# A Minibinder for Ribonuclease VapC3

The surface of ribonuclease VapC3 that this 63-residue minibinder covers is built mostly from helices and adjoining loops. It presents aromatic and aliphatic side chains interspersed with acidic ones.

Target sequence: MNCVVDASVAAKWFFEEEHTDEALLLLDIGNELHTPDLLLIEFDSILCKRIRREEISEEEGEVIRDAIRSVPVQSHPSGDLLDAAFYLANRTRRSIYDCIYLALAMLLDGRMVTADRRFYDGVQGGLAEKCLLWVGDLV

Starting binder: SLEDHLEESMEFVRKHPVKFSKYQLKALVAIFKKRAELAGFKVTEEDLKEAYEKMKKISDGQQ

Computed backbone of the complex, before any changes:
Amino acid sequence: MNCVVDASVAAKWFFEEEHTDEALLLLDIGNELHTPDLLLIEFDSILCKRIRREEISEEEGEVIRDAIRSVPVQSHPSGDLLDAAFYLANRTRRSIYDCIYLALAMLLDGRMVTADRRFYDGVQGGLAEKCLLWVGDLV
Amino acid sequence: SLEDHLEESMEFVRKHPVKFSKYQLKALVAIFKKRAELAGFKVTEEDLKEAYEKMKKISDGQQ
């Protein structure tokens, strides 16, 4: 299955958080992992925030930063997704950033997996409902 | 070879002079498994246990 992962799910791979075990199931061989290149910007933002809060050292942040880049994930130029994302943002009332991930999932006829509960709940009942999986529901 | 993929993961740990948490090592083992399987190798639970212990030993030896 083509799975689009966002920064919230990727963070669960490397930090002890709720649903880390479920998020690691995405690495199973039956899943092809995809992201927009926007993921790396968002993940760096998460790392910088944790470093500023002294939750991890700068050295630990660099390790995790290198580790995410070693995950076998297909990266897609976010710029190529913007037309579809703009359409989706105006129909779903989600941010353009969230809709870049949704647009990729639709392009691939796959699923976006998220650990952002508010985002997940906001899409339910709408045109993108079938493209979105809650990380906690992975088995 | 599967051993080449394991060596790559061990080199990642050697390259980074930090003590890896249990969760970080678990993630590295999962990455090793996926990379090896994408390359066509079968990875057993014994292989995963060996990979974890070897990476942990390297990590614990770094100070």

All structures and outcomes are computed rather than measured, with each effect judged by comparing modelled interfaces. Every substitution is made in the binder, on the best design so far, called the parent sequence. The parent changes only where stated.

## Design 1: Arg35 to Lys

Should the binder carry Arg35 to Lys, its predicted affinity holds steady. From the binder's second helix, either side chain hydrogen-bonds to the backbone of target Ser70 and rests against Pro72. The two long, basic residues appear interchangeable here, and the parent keeps arginine.

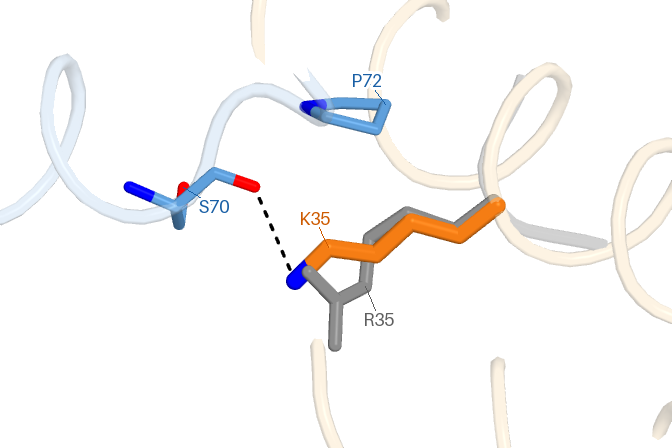
Arg35 to Lys beside target Ser70 and Pro72, with the old side chain gray, the new one orange and target residues blue. These views use one predicted model apiece and draw its polar contacts as dashes; a bond that most other predictions lack is treated as absent in the text.

## Design 2: Phe12 to Lys and His16 to Lys

Engineered into the parent sequence, Phe12 to Lys and His16 to Lys loosen predicted binding. Phe12, in the first helix, covers target Val63, Asp66 and Ala67. His16, in the following loop, touches Val63 and hydrogen-bonds to Asp66. The variant cannot be placed reliably on the target. Flexible, charged lysines may cover this partly nonpolar patch less well than rings do, though neither substitution is tested alone.

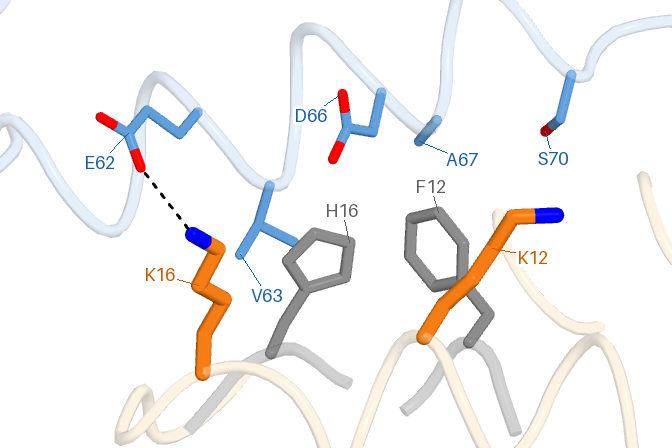
Phe12 to Lys and His16 to Lys near target Val63, Asp66 and Ala67.

## Design 3: Lys26 to Tyr

Lys26 to Tyr on the binder: predicted binding is down against the parent. This second-helix lysine forms a salt bridge with target Asp21 and leans on Leu24. With tyrosine, the binder's position becomes uncertain. A bulky, rigid ring may fit poorly where a slender chain is accommodated.

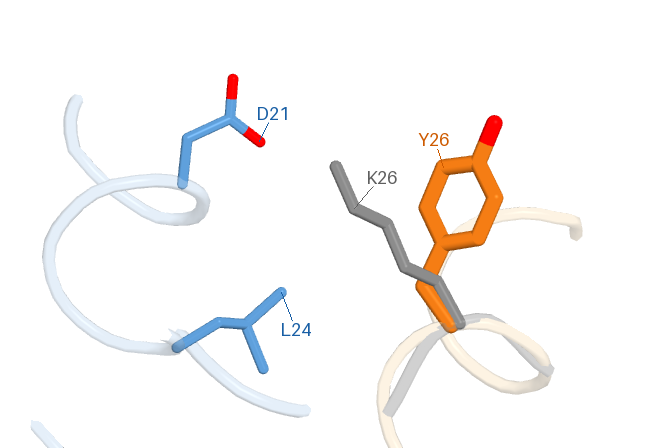
Lys26 to Tyr near target Asp21 and Leu24.

## Design 4: Lys34 to Ile and Arg35 to Leu

With Lys34 to Ile and Arg35 to Leu, modelled binding suffers. In the parent, Lys34 hydrogen-bonds to the backbone of target Asp28 and Asn31, and its helical neighbor Arg35 to that of Ser70. No dependable arrangement emerges for the variant. Hydrocarbon side chains cannot donate these bonds, which plausibly explains the combined loss.

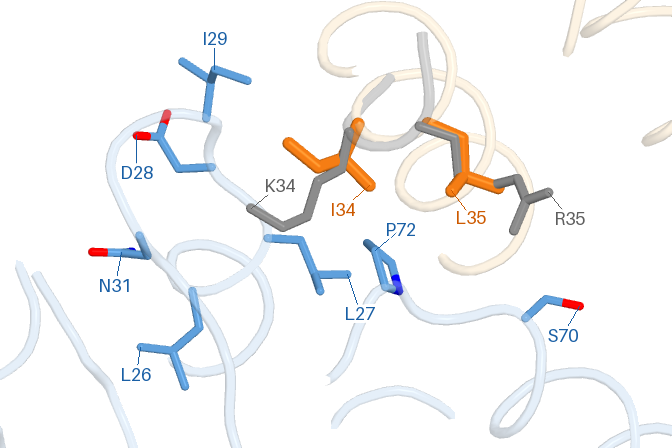
Lys34 to Ile and Arg35 to Leu near target Asp28, Asn31, Ser70 and Pro72.

## Design 5: Lys26 to Glu

Set against the parent, the Lys26 to Glu variant is expected to bind more weakly. A negative charge replaces the positive one that pairs with target Asp21. Repulsion is a reasonable inference, although the variant's structure is too uncertain to confirm it.

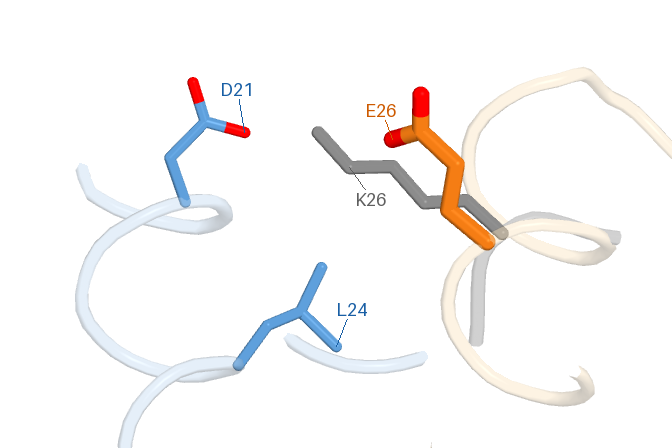
Lys26 to Glu beside target Asp21 and Leu24.

## Design 6: Tyr23 to Gln

Should the binder carry Tyr23 to Gln, its predicted affinity rises sharply. Tyrosine, early in the second helix, contacts only target Glu16. Glutamine hydrogen-bonds to the backbone of Trp13 and nestles among Phe14, Phe15, Glu16 and Thr20. The narrower side chain apparently brings its amide to a backbone site that the ring cannot use. Binder Lys26 loses touch with target Leu24, but this design becomes the parent sequence.

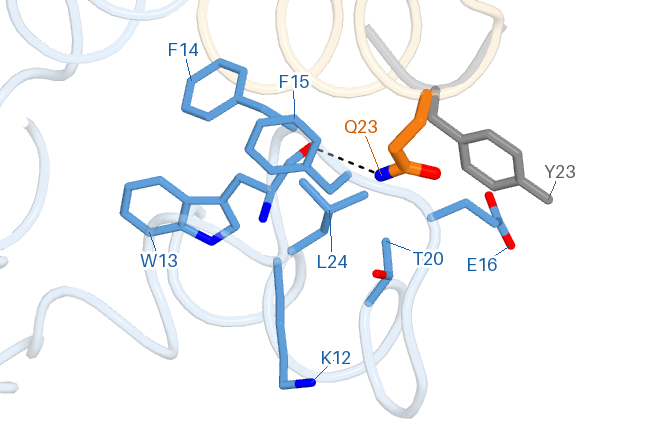
Tyr23 to Gln among target Trp13, Phe14, Phe15, Glu16 and Thr20.

## Design 7: Lys34 to Gln

Introduced into the new parent, Lys34 to Gln weakens predicted binding. Glutamine still lies against target Leu27 and Pro72, but the hydrogen bonds to the Asp28 and Asn31 backbone disappear. Packing alone seems insufficient, and the shorter, neutral side chain may lack the reach or charge to engage those carbonyls.

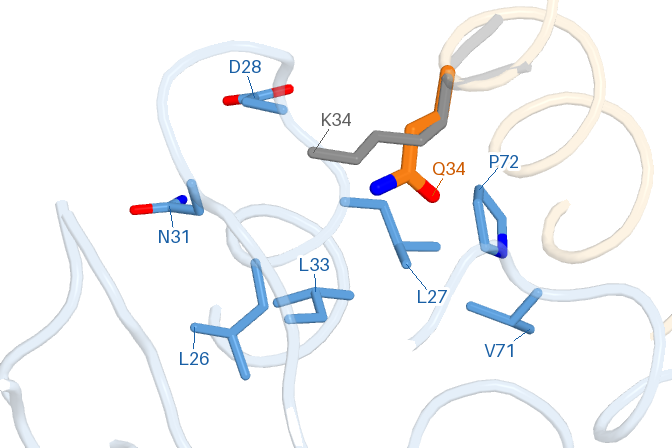
Lys34 to Gln near target Leu27, Asp28, Asn31 and Pro72.

## Design 8: Ala27 to Gln and Ile31 to Val

Ala27 to Gln with Ile31 to Val: computed binding is far below the parent's. The original residues sit a turn apart on the second helix and share target Phe14, with Ala27 also meeting Trp13 and Ile31 meeting Val71. The variant has no well-defined placement. Glutamine may crowd the aromatic residues while valine removes nonpolar surface, but their effects cannot be separated.

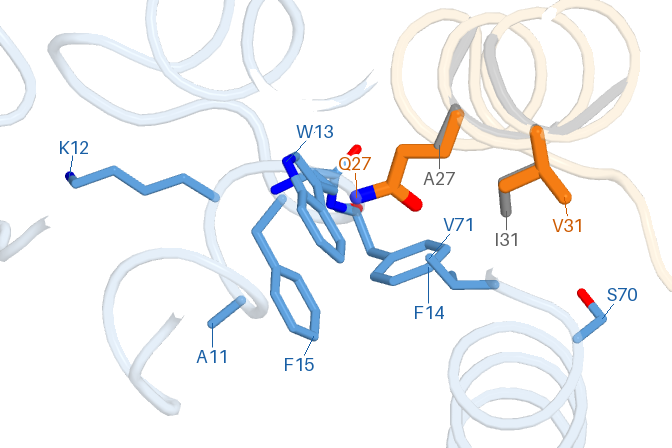
Ala27 to Gln and Ile31 to Val, laid onto the earlier design's pose, near target Trp13, Phe14 and Val71.

## Design 9: Arg35 to Ser

With Arg35 to Ser, predicted binding suffers. Serine loses the hydrogen bond to the target's Ser70 backbone and only grazes Pro72, while binder Gln23 parts from target Thr20. A hydroxyl can donate a hydrogen bond, but this side chain is probably too short to span the gap.

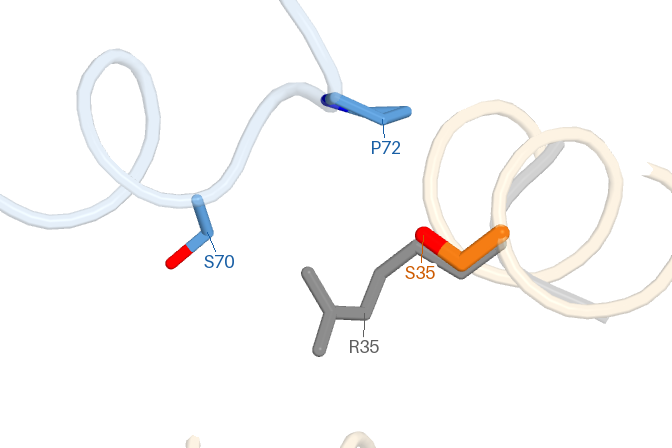
Arg35 to Ser beside target Ser70 and Pro72.

## Design 10: Ile31 to Asn

Compared with the parent, the Ile31 to Asn variant is expected to bind far more weakly. Isoleucine lies against target Phe14 and Val71, whereas the asparagine variant yields no trustworthy complex. The residues are similar in size, so polarity is the likely cause: an amide buried here would shed water with few partners to replace it.

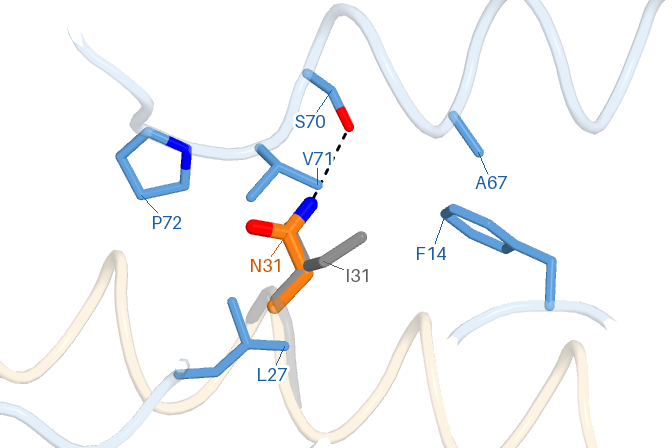
Ile31 to Asn near target Phe14, Leu27 and Val71.

## Design 11: Val18 to Tyr and Ile31 to Phe

Should the binder carry Val18 to Tyr and Ile31 to Phe, its predicted affinity stays about level. In the loop, Tyr18 keeps valine's contact with target Val63, adds Glu59 and hydrogen-bonds to Glu60. Phe31 retains target Phe14 and Val71 and extends to Trp13 and Leu27. Losses elsewhere may offset these gains, since binder Phe12, Gln23 and Lys26 separate from target Val63, Thr20 and Asp21, respectively.

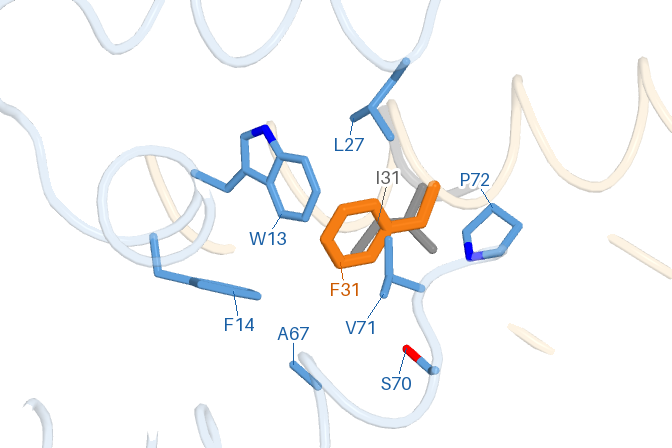
Ile31 to Phe among target Trp13, Phe14, Leu27 and Val71.

## Design 12: Gln23 to Ile and Leu38 to Tyr

Built into the parent, Gln23 to Ile and Leu38 to Tyr greatly loosen modelled binding. Ile23 keeps only target Phe15 and Thr20 and cannot hydrogen-bond to Trp13. At the helix's far end, Tyr38 retains leucine's contact with target Pro72 but loses Ile29. Either loss may contribute, and a new contact between binder Ala30 and target Leu27 does not compensate.

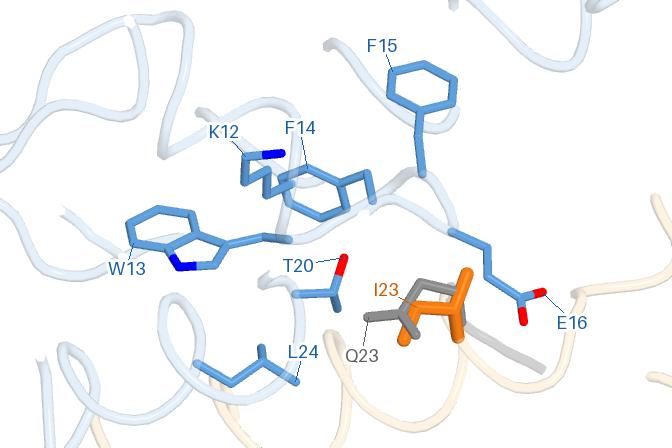
Gln23 to Ile near target Trp13, Phe15 and Thr20.

## Design 13: Lys26 to Ala and Glu37 to Gln

Lys26 to Ala with Glu37 to Gln: predicted binding is flat against the parent. Gln37, on the second helix, rests on target Ile29 as glutamate does, while Ala26 gives up the salt bridge to Asp21. That bridge therefore seems dispensable, suggesting that tyrosine and glutamate at position 26 do harm through the bulk or charge they introduce.

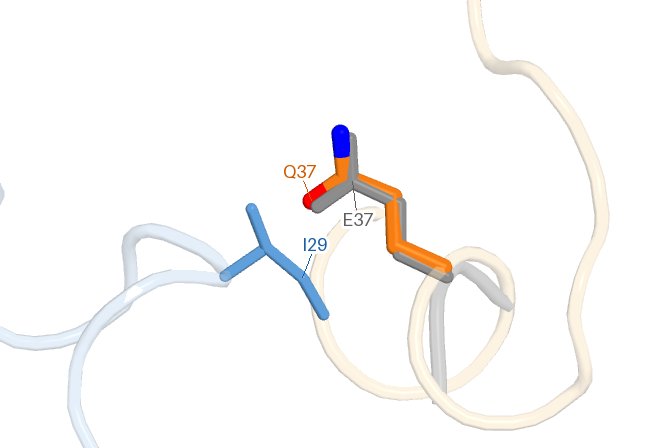
Glu37 to Gln beside target Ile29.

## Design 14: Lys33 to Ile

With Lys33 to Ile, computed binding is essentially unaffected. This second-helix lysine only brushes target Asp28, and isoleucine finds no lasting partner, as befits a peripheral position. Shifts elsewhere may cancel: binder Lys15 gains a salt bridge to target Asp66 as Lys26 loses its bridge to Asp21.

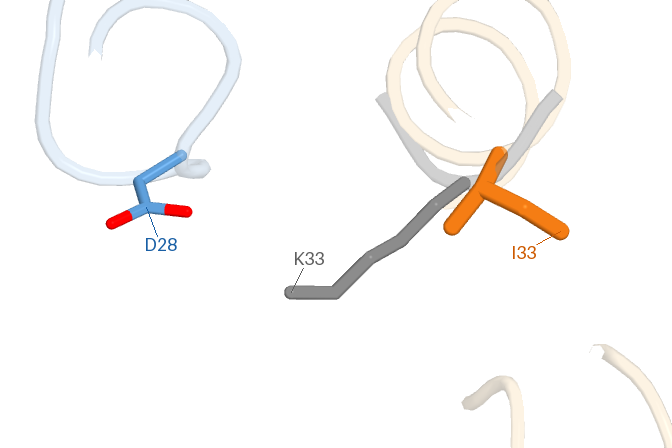
Lys33 to Ile near target Asp28.

## Design 15: Phe12 to Leu and Lys19 to Tyr

The variant with Phe12 to Leu and Lys19 to Tyr is expected to bind about as well as the parent. Leu12 keeps target Asp66 but loses Val63 and Ala67, while loop position 19 makes no consistent contact before or after. Among other nearby shifts, binder Lys15 pairs with target Asp66, perhaps making up for the reduced packing.

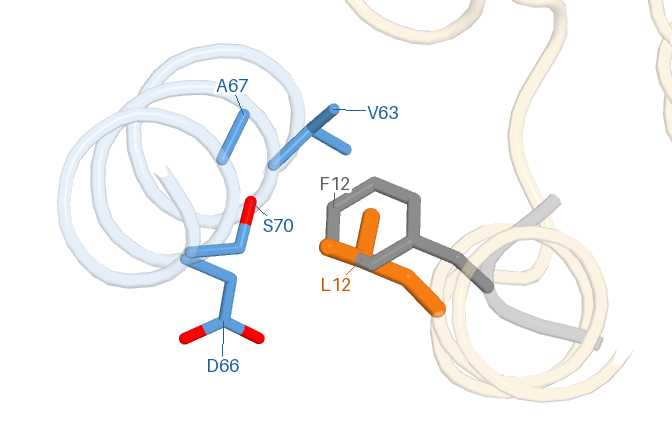
Phe12 to Leu near target Val63, Asp66 and Ala67.

## Design 16: Lys34 to Arg

Should the binder carry Lys34 to Arg, its predicted affinity rises. Arginine preserves the backbone hydrogen bonds to target Asp28 and Asn31, adds others to Leu27 and Pro72, and reaches Leu33. Its broad guanidinium group offers donors in several directions, which likely suits this cluster of carbonyls better than lysine's single amino group. This design becomes the parent sequence.

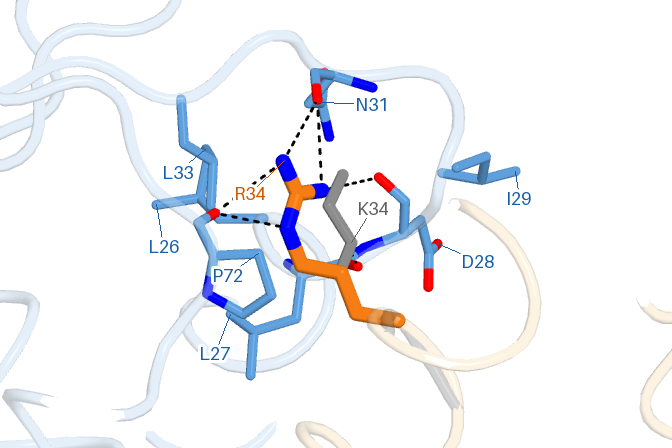
Lys34 to Arg among target Leu27, Asp28, Asn31, Leu33 and Pro72.

## Design 17: Phe12 to Val and Arg34 to Pro

Engineered into this parent, Phe12 to Val and Arg34 to Pro severely weaken predicted binding. The modelled complex is unreliable, so the explanation rests on chemistry. Proline cannot reproduce arginine's hydrogen bonds and tends to disrupt helices, while valine offers less surface than phenylalanine to target Val63 and Ala67. Both may contribute.

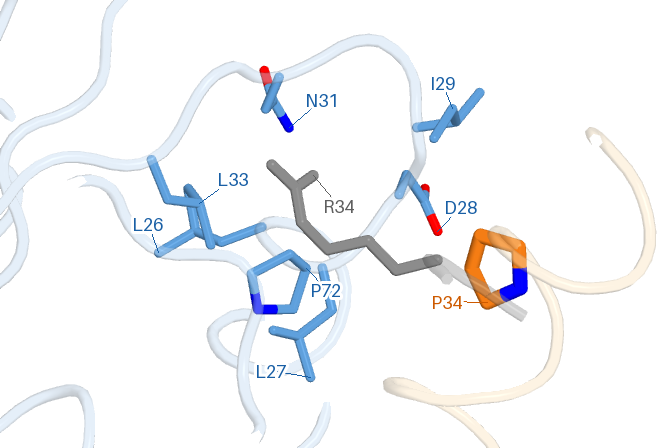
Arg34 to Pro near target Leu27, Asp28, Asn31 and Pro72.

## Design 18: Gln24 to Ile and Arg35 to Lys

Gln24 to Ile with Arg35 to Lys: predicted binding is up against the parent. Position 24, on the second helix, trades a hydrogen bond to target Glu60 for nonpolar contact with Ile64. Arg35 touches only target Pro72 in this parent, whereas Lys35 also hydrogen-bonds to the Ser70 backbone. Binder Val18 and Lys26 lose their contacts with target Val63 and Asp21. Lysine's neutral result in Design 1 hints that isoleucine matters, but the background differs, so credit belongs to the pair. Both are kept.

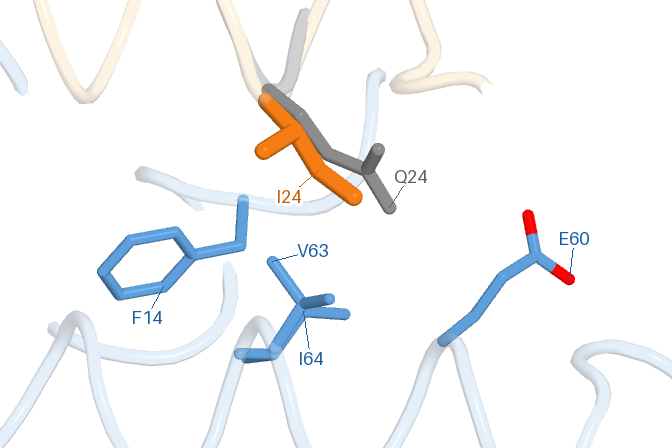
Gln24 to Ile near target Phe14, Glu60, Val63 and Ile64.

## What the target wants from a binder

Design 18 is the best overall, with predicted binding far above that of the start. It carries Tyr23 to Gln, Gln24 to Ile, Lys34 to Arg and Arg35 to Lys.

Final binder: SLEDHLEESMEFVRKHPVKFSKQILKALVAIFKRKAELAGFKVTEEDLKEAYEKMKKISDGQQ

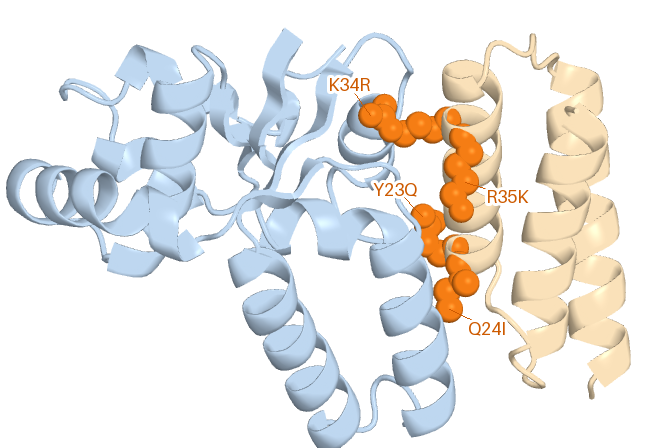
The final complex, with the target pale blue, the binder pale orange and side chains that differ from the start as orange spheres.

The predictions favor a second helix that combines nonpolar packing with hydrogen bonds to the target's backbone. The donors are glutamine at binder position 23 for target Trp13, arginine at 34 for the carbonyls around Asp28 and Pro72, and a long, basic residue at 35 for Ser70.

Between these anchors, a small Ala27 and a hydrophobic residue at 31 face target Phe14, while binder Ile24 meets target Ile64. On the flanks, binder Leu38 covers target Ile29 and Pro72, and binder Phe12 and His16 cover the patch around Val63. Binder positions 19, 33 and 37 appear more tolerant.

The predictions disfavor a polar residue at 31, shorter side chains at 34 or 35, and tyrosine or glutamate at 26. Paired substitutions also caution against lysines at 12 and 16, added bulk at 27 or 38, isoleucine at 23, and proline within the second helix.